The target was a YozE SAM-like domain-containing protein from Clostridium.

Target sequence: MNRIILVDEKTTFRQWIVKSYLDNNPRGDLARDVLKDVNFPNTHDYSEMVDYLRYKKACKEAMDVFRSSYRTFAKLKGLD

Starting nanobody, numbered sequentially along the chain: QVQLQESGGGLVQPGGSLRLSCSASGSTSGIVLMGWYRQALGKQRELVANIFRSGHINYIDSVKGRFTISRDNAKNMVYLQMNSLKPEDTAVYFCNAVSLNLSEDVEIKYYWGQGTQVTVSS

Predicted structure:
């Protein structure tokens, strides 16, 4: 049985990504980074999160993981 | 609703060792991350090491190979073994815990201990 898990409209990326904190993969690495960072933006604004990660000097690999994870998040909210 | 209590700080000579302990009490079932931060006089508080309930560990570069973090999940304890101590390790060390509640809307809460002084005299 295939089941699509939808994300509630109110859920921010921060709230969604931290659920992956147990995963042994790059998405899990991002989740753990977000979870430890009290200042990570709790926002619906994609650009604000990109600006924050650039301010924190996230490397290319970390930025790529963020963009990939955000694309998944957006699909689950029914934005595609 | 989580209380953290540190112990194990003190005065030690360069090259010496100390072991810090932190116990968590209260509503501890949601704690997913515990760790240590430090704040030297006139400086900003900085991460030293943390450990997730899953076992994932992080250290800052300046302590790798000298400090070891561990935890006892059954007792909600976290430990920091500090070996080969240097004067630049002198700081107040704070225990930190992060609680994650997934039963409704996601809630992330951050808790801090009162701090314990570590002094490495040259």
């Amino acid at each position: 049985m295939n089941r699509i898990i939808l994300v509630d409209e109110k859920t921010t990326f921060r709230q969604w990504i931290v659920k992956s904190y147990l995963d042994n993969n790059p998405r899990g690495d991002l989740a753990r980074d977000v979870l430890k960072d009290v200042n990570f933006p709790n926002t619906h604004d994609y650009s604000e999160m990109v600006d924050y990660l650039r301010y924190k000097k996230a490397c290319k690999e970390a930025m790529d993981v963020f963009r990939s994870s955000y694309r998944t998040f957006a699909k689950l909210k029914g934005l595609d | 609703q989580v209380q953290l209590q540190e112990s194990g700080g003190g005065l030690v000579q360069p090259g010496g060792s100390l072991r810090l302990s932190c116990s968590a009490s209260g509503s501890t079932s949601g704690i997913v991350l515990m760790g240590w931060y430090r704040q030297a006089l006139g400086k900003q508080r900085e991460l030293v090491a943390n450990i997730f309930r899953s076992g994932h560990i992080n250290y800052i570069d300046s302590v790798k190979g000298r400090f070891t973090i561990s935890r006892d999940n059954a007792k909600n304890m976290v430990y920091l073994q500090m070996n080969s101590l240097k004067p630049e390790d002198t700081a107040v060390y704070f225990c930190n815990a992060v609680s994650l509640n997934l039963s409704e809307d996601v809630e992330i809460k951050y808790y801090w201990g009162q701090g314990t002084q570590v002094t490495v005299s040259s």

Every structure and every change in binding described here was predicted by computer, and none was measured.

The first edit, L100→W, left the nanobody's predicted hold on the target far looser than that of the starting design, our initial template. L100, in CDR3, had rested against the target's Y21, and with tryptophan there, no reliable placement of the binder emerged. One might expect two aromatic rings to pair well, but the indole was probably too bulky for the space leucine had filled.

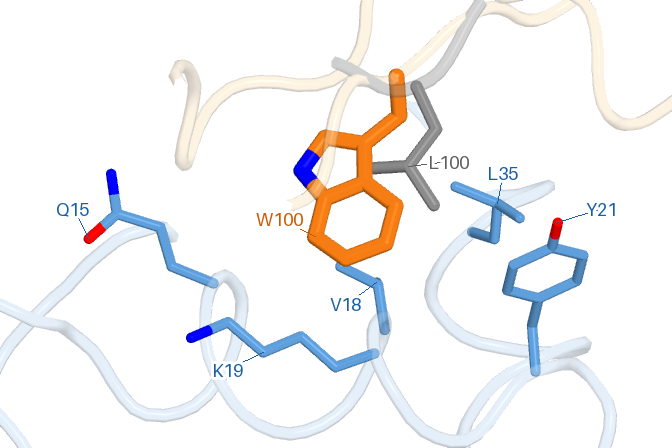
L100→W laid onto the earlier design's pose near target Q15, V18, K19, Y21 and L35, with the old side chain gray, the new one orange and target residues blue. In every panel, a dashed line is a polar contact in that particular model; the text goes by what most predictions agree on, which may be fewer bonds.

The computed affinity of the N58→D/E104→G variant came out ahead of the template's. In CDR2, N58 had made no lasting contact, whereas aspartate, similar in size but negatively charged, formed a salt bridge with the target's K36. Position 104 in CDR3 stayed clear of the target before and after. The bridge was the natural explanation, although glycine could also have helped by letting the loop relax. Both edits went into the template.

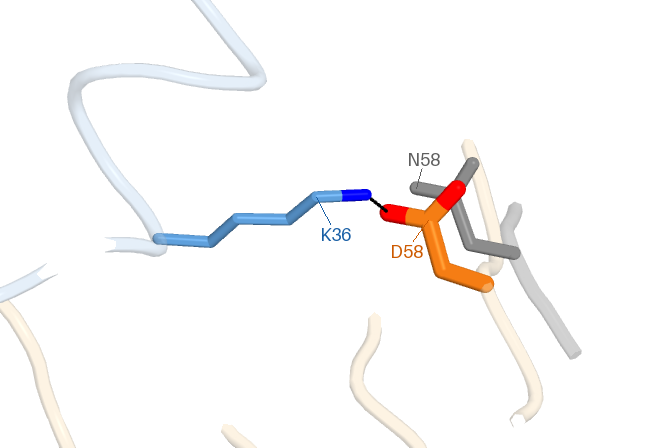
N58→D beside the target's K36.

Predicted binding after N50→Q was weaker. N50, in CDR2, had only grazed the target's K36, and the longer glutamine lay against it. In CDR3, V98 also settled onto target L35, and L102 onto target K19. These added contacts did not explain the loss, a reminder that touching more of the target need not help. The template kept its asparagine.

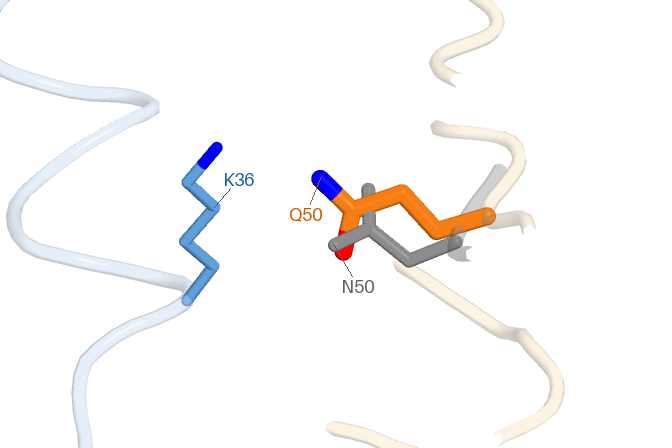
N50→Q next to K36 of the target.

The F52→K/H56→D variant showed much poorer predicted binding. Both CDR2 rings had leaned on the target's R32, and without them the complex could not be modelled with confidence. Flat rings suit the long stem and planar tip of an arginine. An aspartate might have paired with that arginine, but the lysine brought a like charge, and neither offered a flat face. We could not tell which edit cost more.

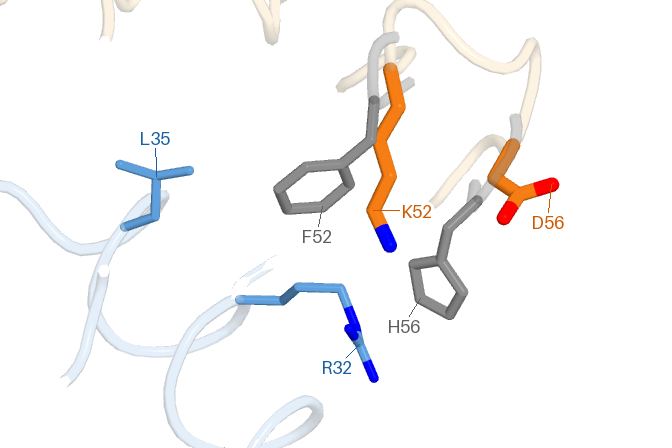
F52→K/H56→D with target residues R32 and L35.

The V98→D variant, modelled in complex with the target, was seemingly a far weaker binder. V98 in CDR3 had made only light contact with the target's L35, yet aspartate left no dependable binding arrangement. A charge beside a leucine gives up water and gets no partner in return, so this position probably needed to stay nonpolar even though its contact looked minor.

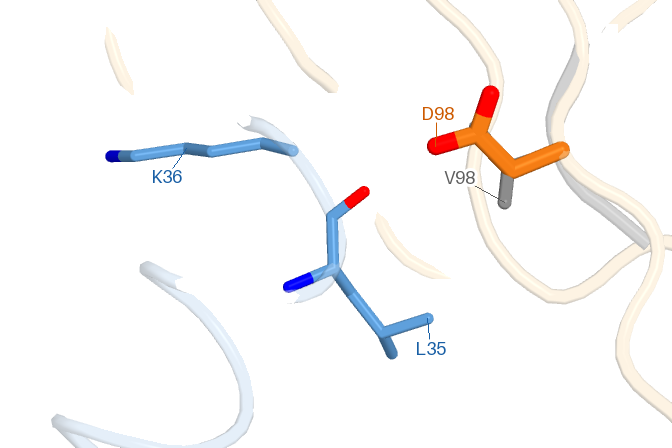
V98→D laid onto the earlier design's pose, near target L35 and K36.

Once N50→Y was made, the binder was expected to grip the target about as tightly as the template did. The tyrosine lay along the target's K36, which asparagine had merely brushed, and the binder's framework residue L47 joined it there. Meanwhile, binder D105 came close to the like charge of target D8, perhaps offsetting any benefit. There was evidently room for a ring at position 50, but the edit was not kept.

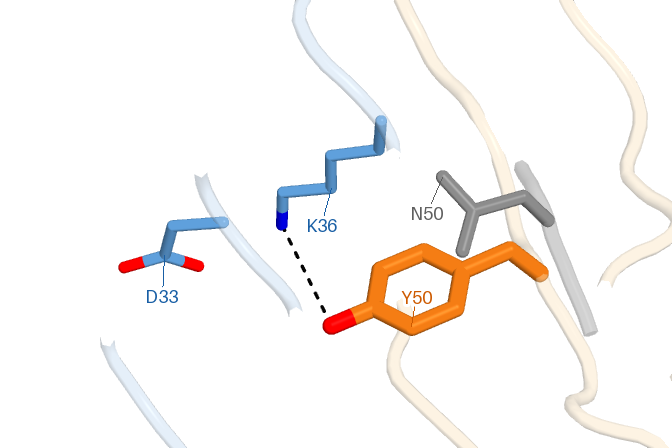
N50→Y near the target's D33 and K36.

Combining edits as L33→Y/N50→Y left the predicted hold looser than the template's. In CDR1, Y33 lay against the target's K36 as leucine had. Binder Y50 both touched and hydrogen-bonded to that lysine, and L47 again moved in, but the salt bridge from D58 disappeared. Since N50→Y alone had been neutral, the added tyrosine at 33 seemed responsible in this pairing, perhaps by crowding K36 away from its charged partner.

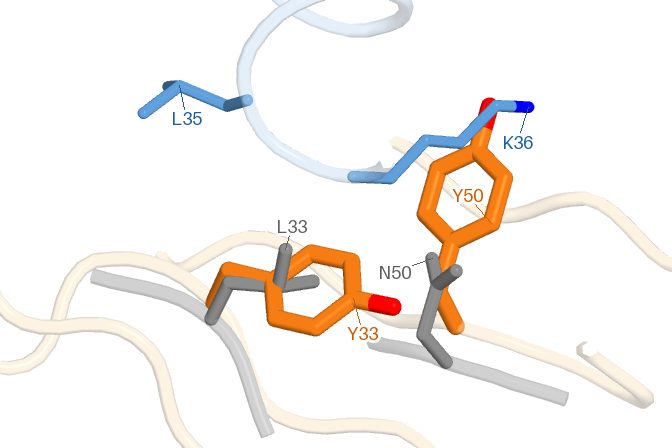
L33→Y/N50→Y around target L35 and K36.

For I57→T/K109→V, the computed affinity came out behind the template's. Neither position 57 in CDR2 nor position 109 in CDR3 touched the target consistently, before or after, and binder D105 even gained a salt bridge with target K10. The contacts offered no explanation here. An effect on how the loops were supported was possible, but only a guess.

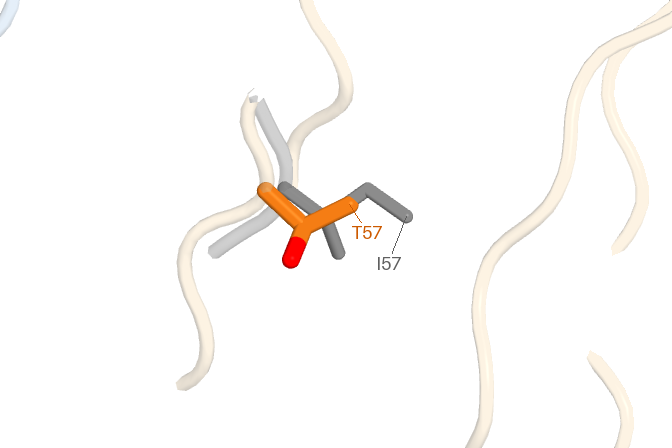
I57→T, with no target residue close enough to be drawn.

After L33→R/Y110→N, predicted binding was far weaker, and no credible complex was found. Y110 in CDR3 had been hydrogen-bonding to the target's R14 and to the backbone of its L35, while resting its ring on target V38. Asparagine can make hydrogen bonds too, but lacks the reach and the ring. At the same time, arginine put a positive charge where binder L33 had lain against target K36. Either edit could have done the damage.

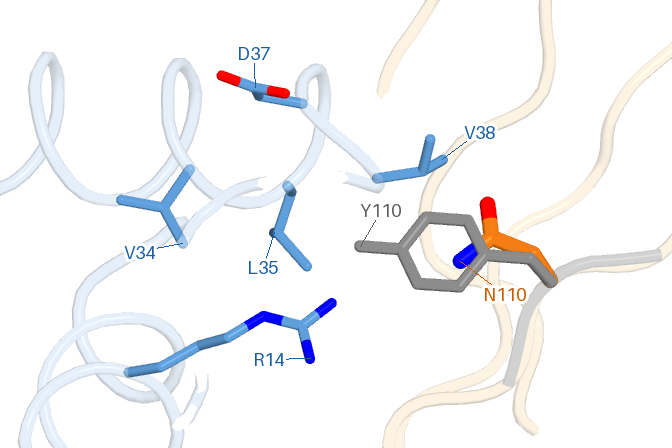
Y110→N among target residues R14, V34, L35, D37 and V38.

The I108→N variant showed much poorer binding in the prediction, with no trustworthy placement on the target. I108 in CDR3 had nestled among the target's R14, V18 and L35. Asparagine is not very different in size, but its amide needs hydrogen-bond partners that valine and leucine side chains cannot supply. This single edit suggested that the hydrophobic contact here was central to the interface.

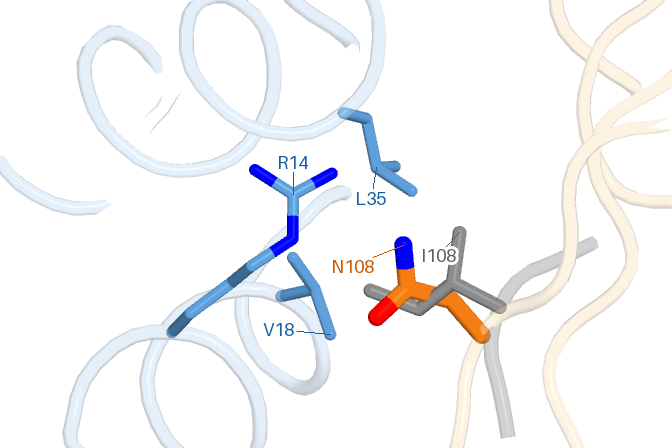
I108→N facing the target's R14, V18 and L35.

Modelled with the target, the R53→D variant was seemingly a stronger binder. The arginine in CDR2 had found no stable partner. The shorter aspartate sat against the target's Y21 and hydrogen-bonded to it, and the binder's neighbouring F52 now reached that tyrosine as well. A carboxylate is a good acceptor for a tyrosine hydroxyl, and shedding a positive charge may also have suited a surface rich in lysine and arginine. D53 joined D58 and G104 in the template.

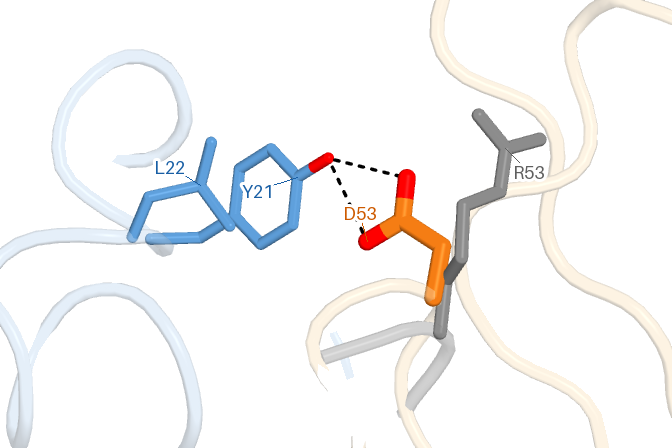
R53→D beside target Y21 and L22.

With V98→I/L102→P in CDR3, the binder was predicted to grip more loosely than this new template. Isoleucine kept valine's contact with the target's L35. Proline pressed against target K19, which leucine had only skimmed, and binder V106 met K19 too. Nothing in those contacts accounted for the decline. The extra bulk at 98 or the stiffer backbone at 102 might have strained the loop, but the two were not separated.

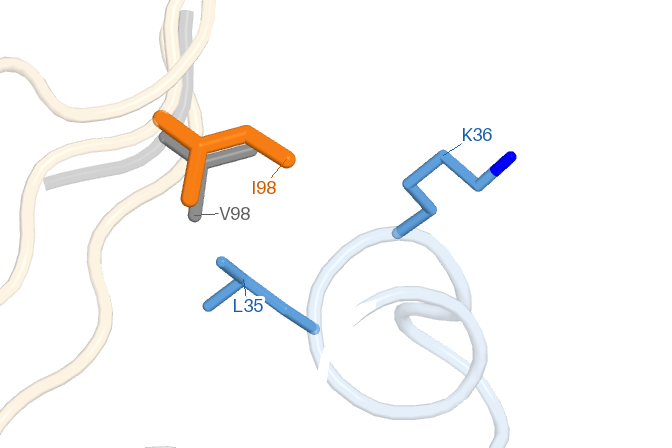
V98→I near L35 and K36 of the target.

The pair F52→D/Y110→H left the modelled hold far looser, with no convincing arrangement of the two proteins. By now, binder F52 spanned the target's Y21, R32 and K36, while Y110 still tied together target R14, L35 and V38. Aspartate offered a charge to match the basic residues but gave up the broad nonpolar face. Histidine kept a ring, though a smaller one without tyrosine's hydroxyl. With both sites altered, the blame could not be divided.

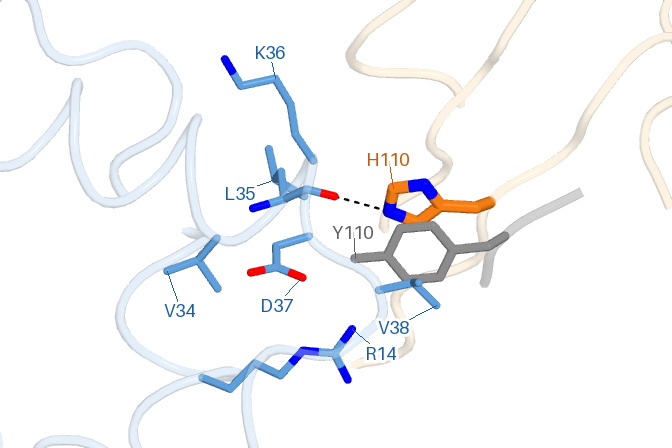
Y110→H with target R14, V34, L35, K36, D37 and V38.

The predicted affinity of the L33→A/L102→R variant came out about even with the template's. Alanine at 33 no longer reached the target's K36, although binder D58 now lay more closely against that lysine. Arginine at 102 ran alongside target K19 despite their like charges, and binder V106 also touched K19. Either both positions were forgiving or a loss and a gain cancelled. The template stayed as it was.

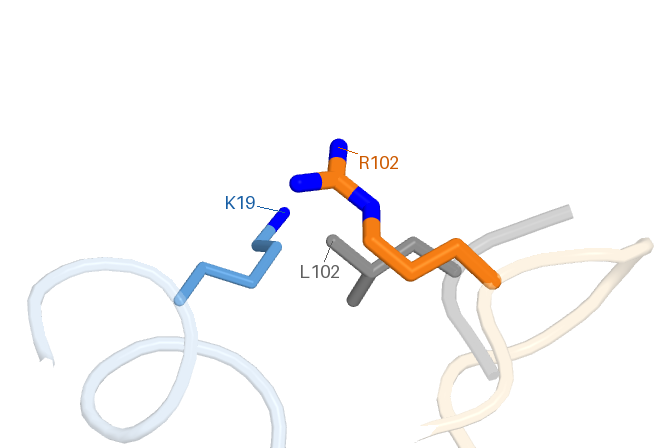
L102→R alongside the target's K19.

Binding after F52→I/L102→V was computed to be weaker. Isoleucine at 52 held on to the target's Y21 but lost the phenylalanine's contacts with target R32 and K36, and binder L33 slipped off K36 as well. Valine at 102 only grazed target K19, much like the leucine before it. The visible losses pointed toward position 52, where a branched chain seemed unable to cover as much as a ring, though the edits were not tested apart.

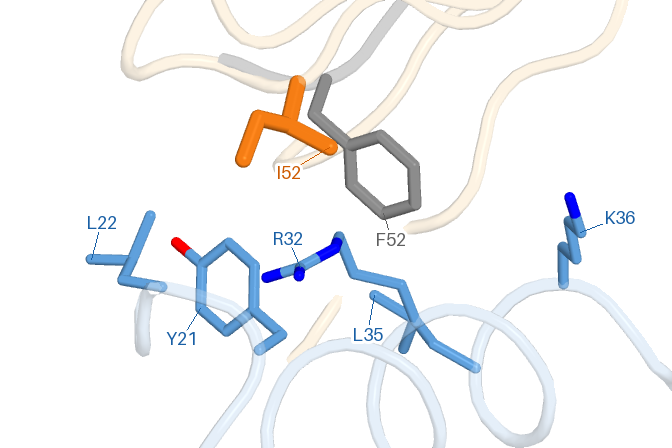
F52→I among target Y21, L22, R32, L35 and K36.

The G30→N/D58→I variant showed poorer predicted binding. Position 30 in CDR1 made no regular contact with either side chain. Isoleucine at 58 still touched the target's K36 but could not form aspartate's salt bridge. Over in CDR3, V106 lost its backbone hydrogen bond to target Q15, and I108 drew away from target R14. The result fitted the idea that K36 preferred a charged partner, without ruling out a cost from N30.

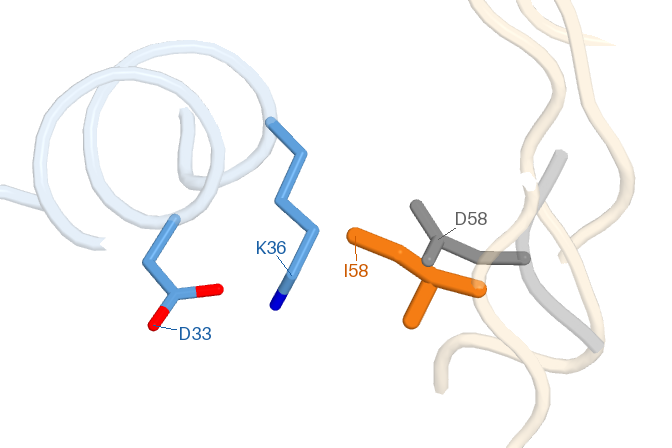
D58→I near the target's D33 and K36.

The L33→N/V98→K variant was seemingly a much weaker binder, and the modelling gave no secure position for it on the target. Binder L33 had lain against target K36, and V98 against target L35, so both edits replaced nonpolar contacts with polar groups. Lysine at 98 also put a positive charge near K36. Given the earlier result with aspartate, position 98 probably disliked charge of either sign, although N33 may have contributed.

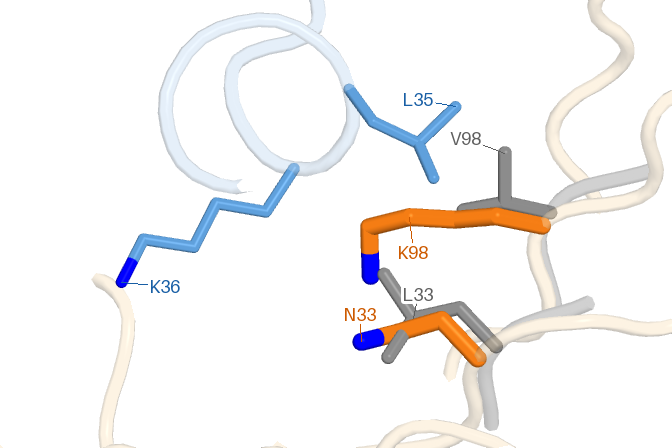
L33→N/V98→K beside target L35 and K36.

Once G30→N/N50→D was made, the binder was expected to grip more tightly than the template. N30 again stayed off the target, and binder V106 again lost its backbone hydrogen bond to target Q15. At position 50, however, simple contact with the target's K36 became a salt bridge, alongside the one from D58. Neither glutamine nor tyrosine had helped here, so charge was the likeliest reason, although D50 was never tried alone. Both edits were carried into the template.

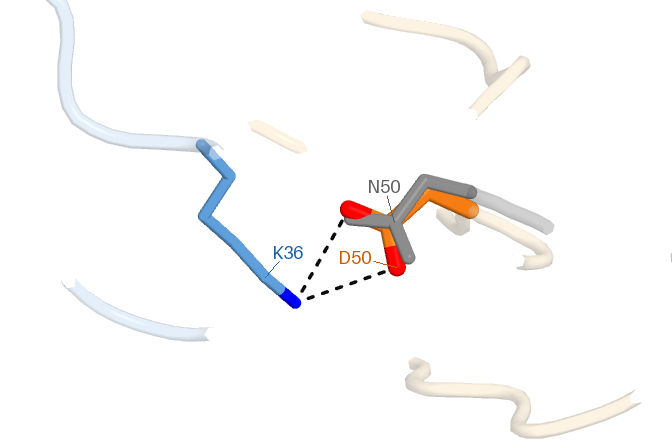
N50→D next to the target's K36.

The edits L33→A/F52→L left the predicted hold looser than that template's. Alanine again fell short of the target's K36. Leucine at 52 kept contact with target R32 but lost Y21 and K36, and the return of the hydrogen bond from binder V106 to target Q15 did not make up the difference. Because A33 had been tolerated in another pairing, the missing ring was the likelier cause, though this was not isolated.

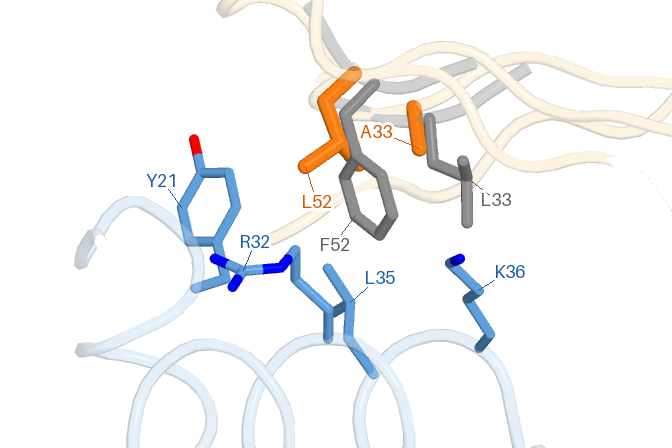
L33→A/F52→L with target Y21, R32, L35 and K36.

The best design overall therefore carried G30→N/N50→D/R53→D/N58→D/E104→G. It was predicted to bind far better than the starting nanobody, with moderate confidence in the modelled interface.

Final sequence: QVQLQESGGGLVQPGGSLRLSCSASGSTSNIVLMGWYRQALGKQRELVADIFDSGHIDYIDSVKGRFTISRDNAKNMVYLQMNSLKPEDTAVYFCNAVSLNLSGDVEIKYYWGQGTQVTVSS

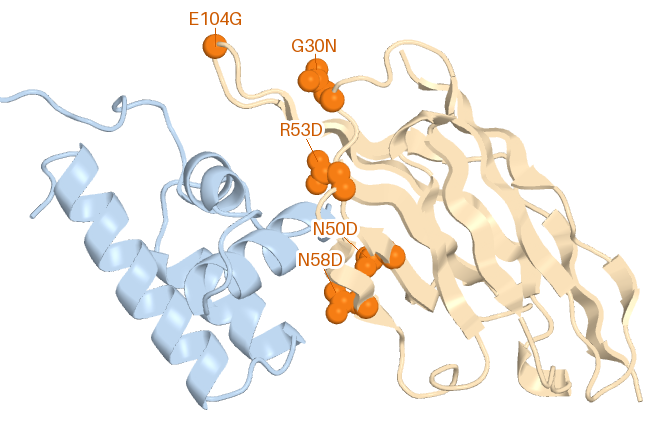
The whole final complex, with the target pale blue, the binder pale orange and the side chains that differ from the start shown as orange spheres.

So what did this target want from a binder? The predictions favored a nonpolar CDR3 surface over the target's V18, Y21 and L35, supplied by the medium-sized side chains of V98, L100 and I108. Beside it, binder Y110 offered a ring for target V38 and hydrogen bonds for target R14 and the L35 backbone. In CDR2, they favored keeping F52 across target Y21, R32 and K36, with H56 against R32, although those rings and Y110 were only ever changed in paired edits. Around this core they favored short acidic side chains: binder D50 and D58 for the target's K36, and D53 for its Y21. Only the benefit of D53 was shown by an edit on its own.

The predictions argued against charge at binder position 98, a polar side chain at 108, tryptophan at 100, giving up the aromatic residues at 52 and 110, and crowding target K36 with tyrosines at both 33 and 50. Extra contact alone, whether with target K19 or K36, was no guarantee of a gain. What they favored was an intact hydrophobic core, with aspartates placed where the target had a partner for them.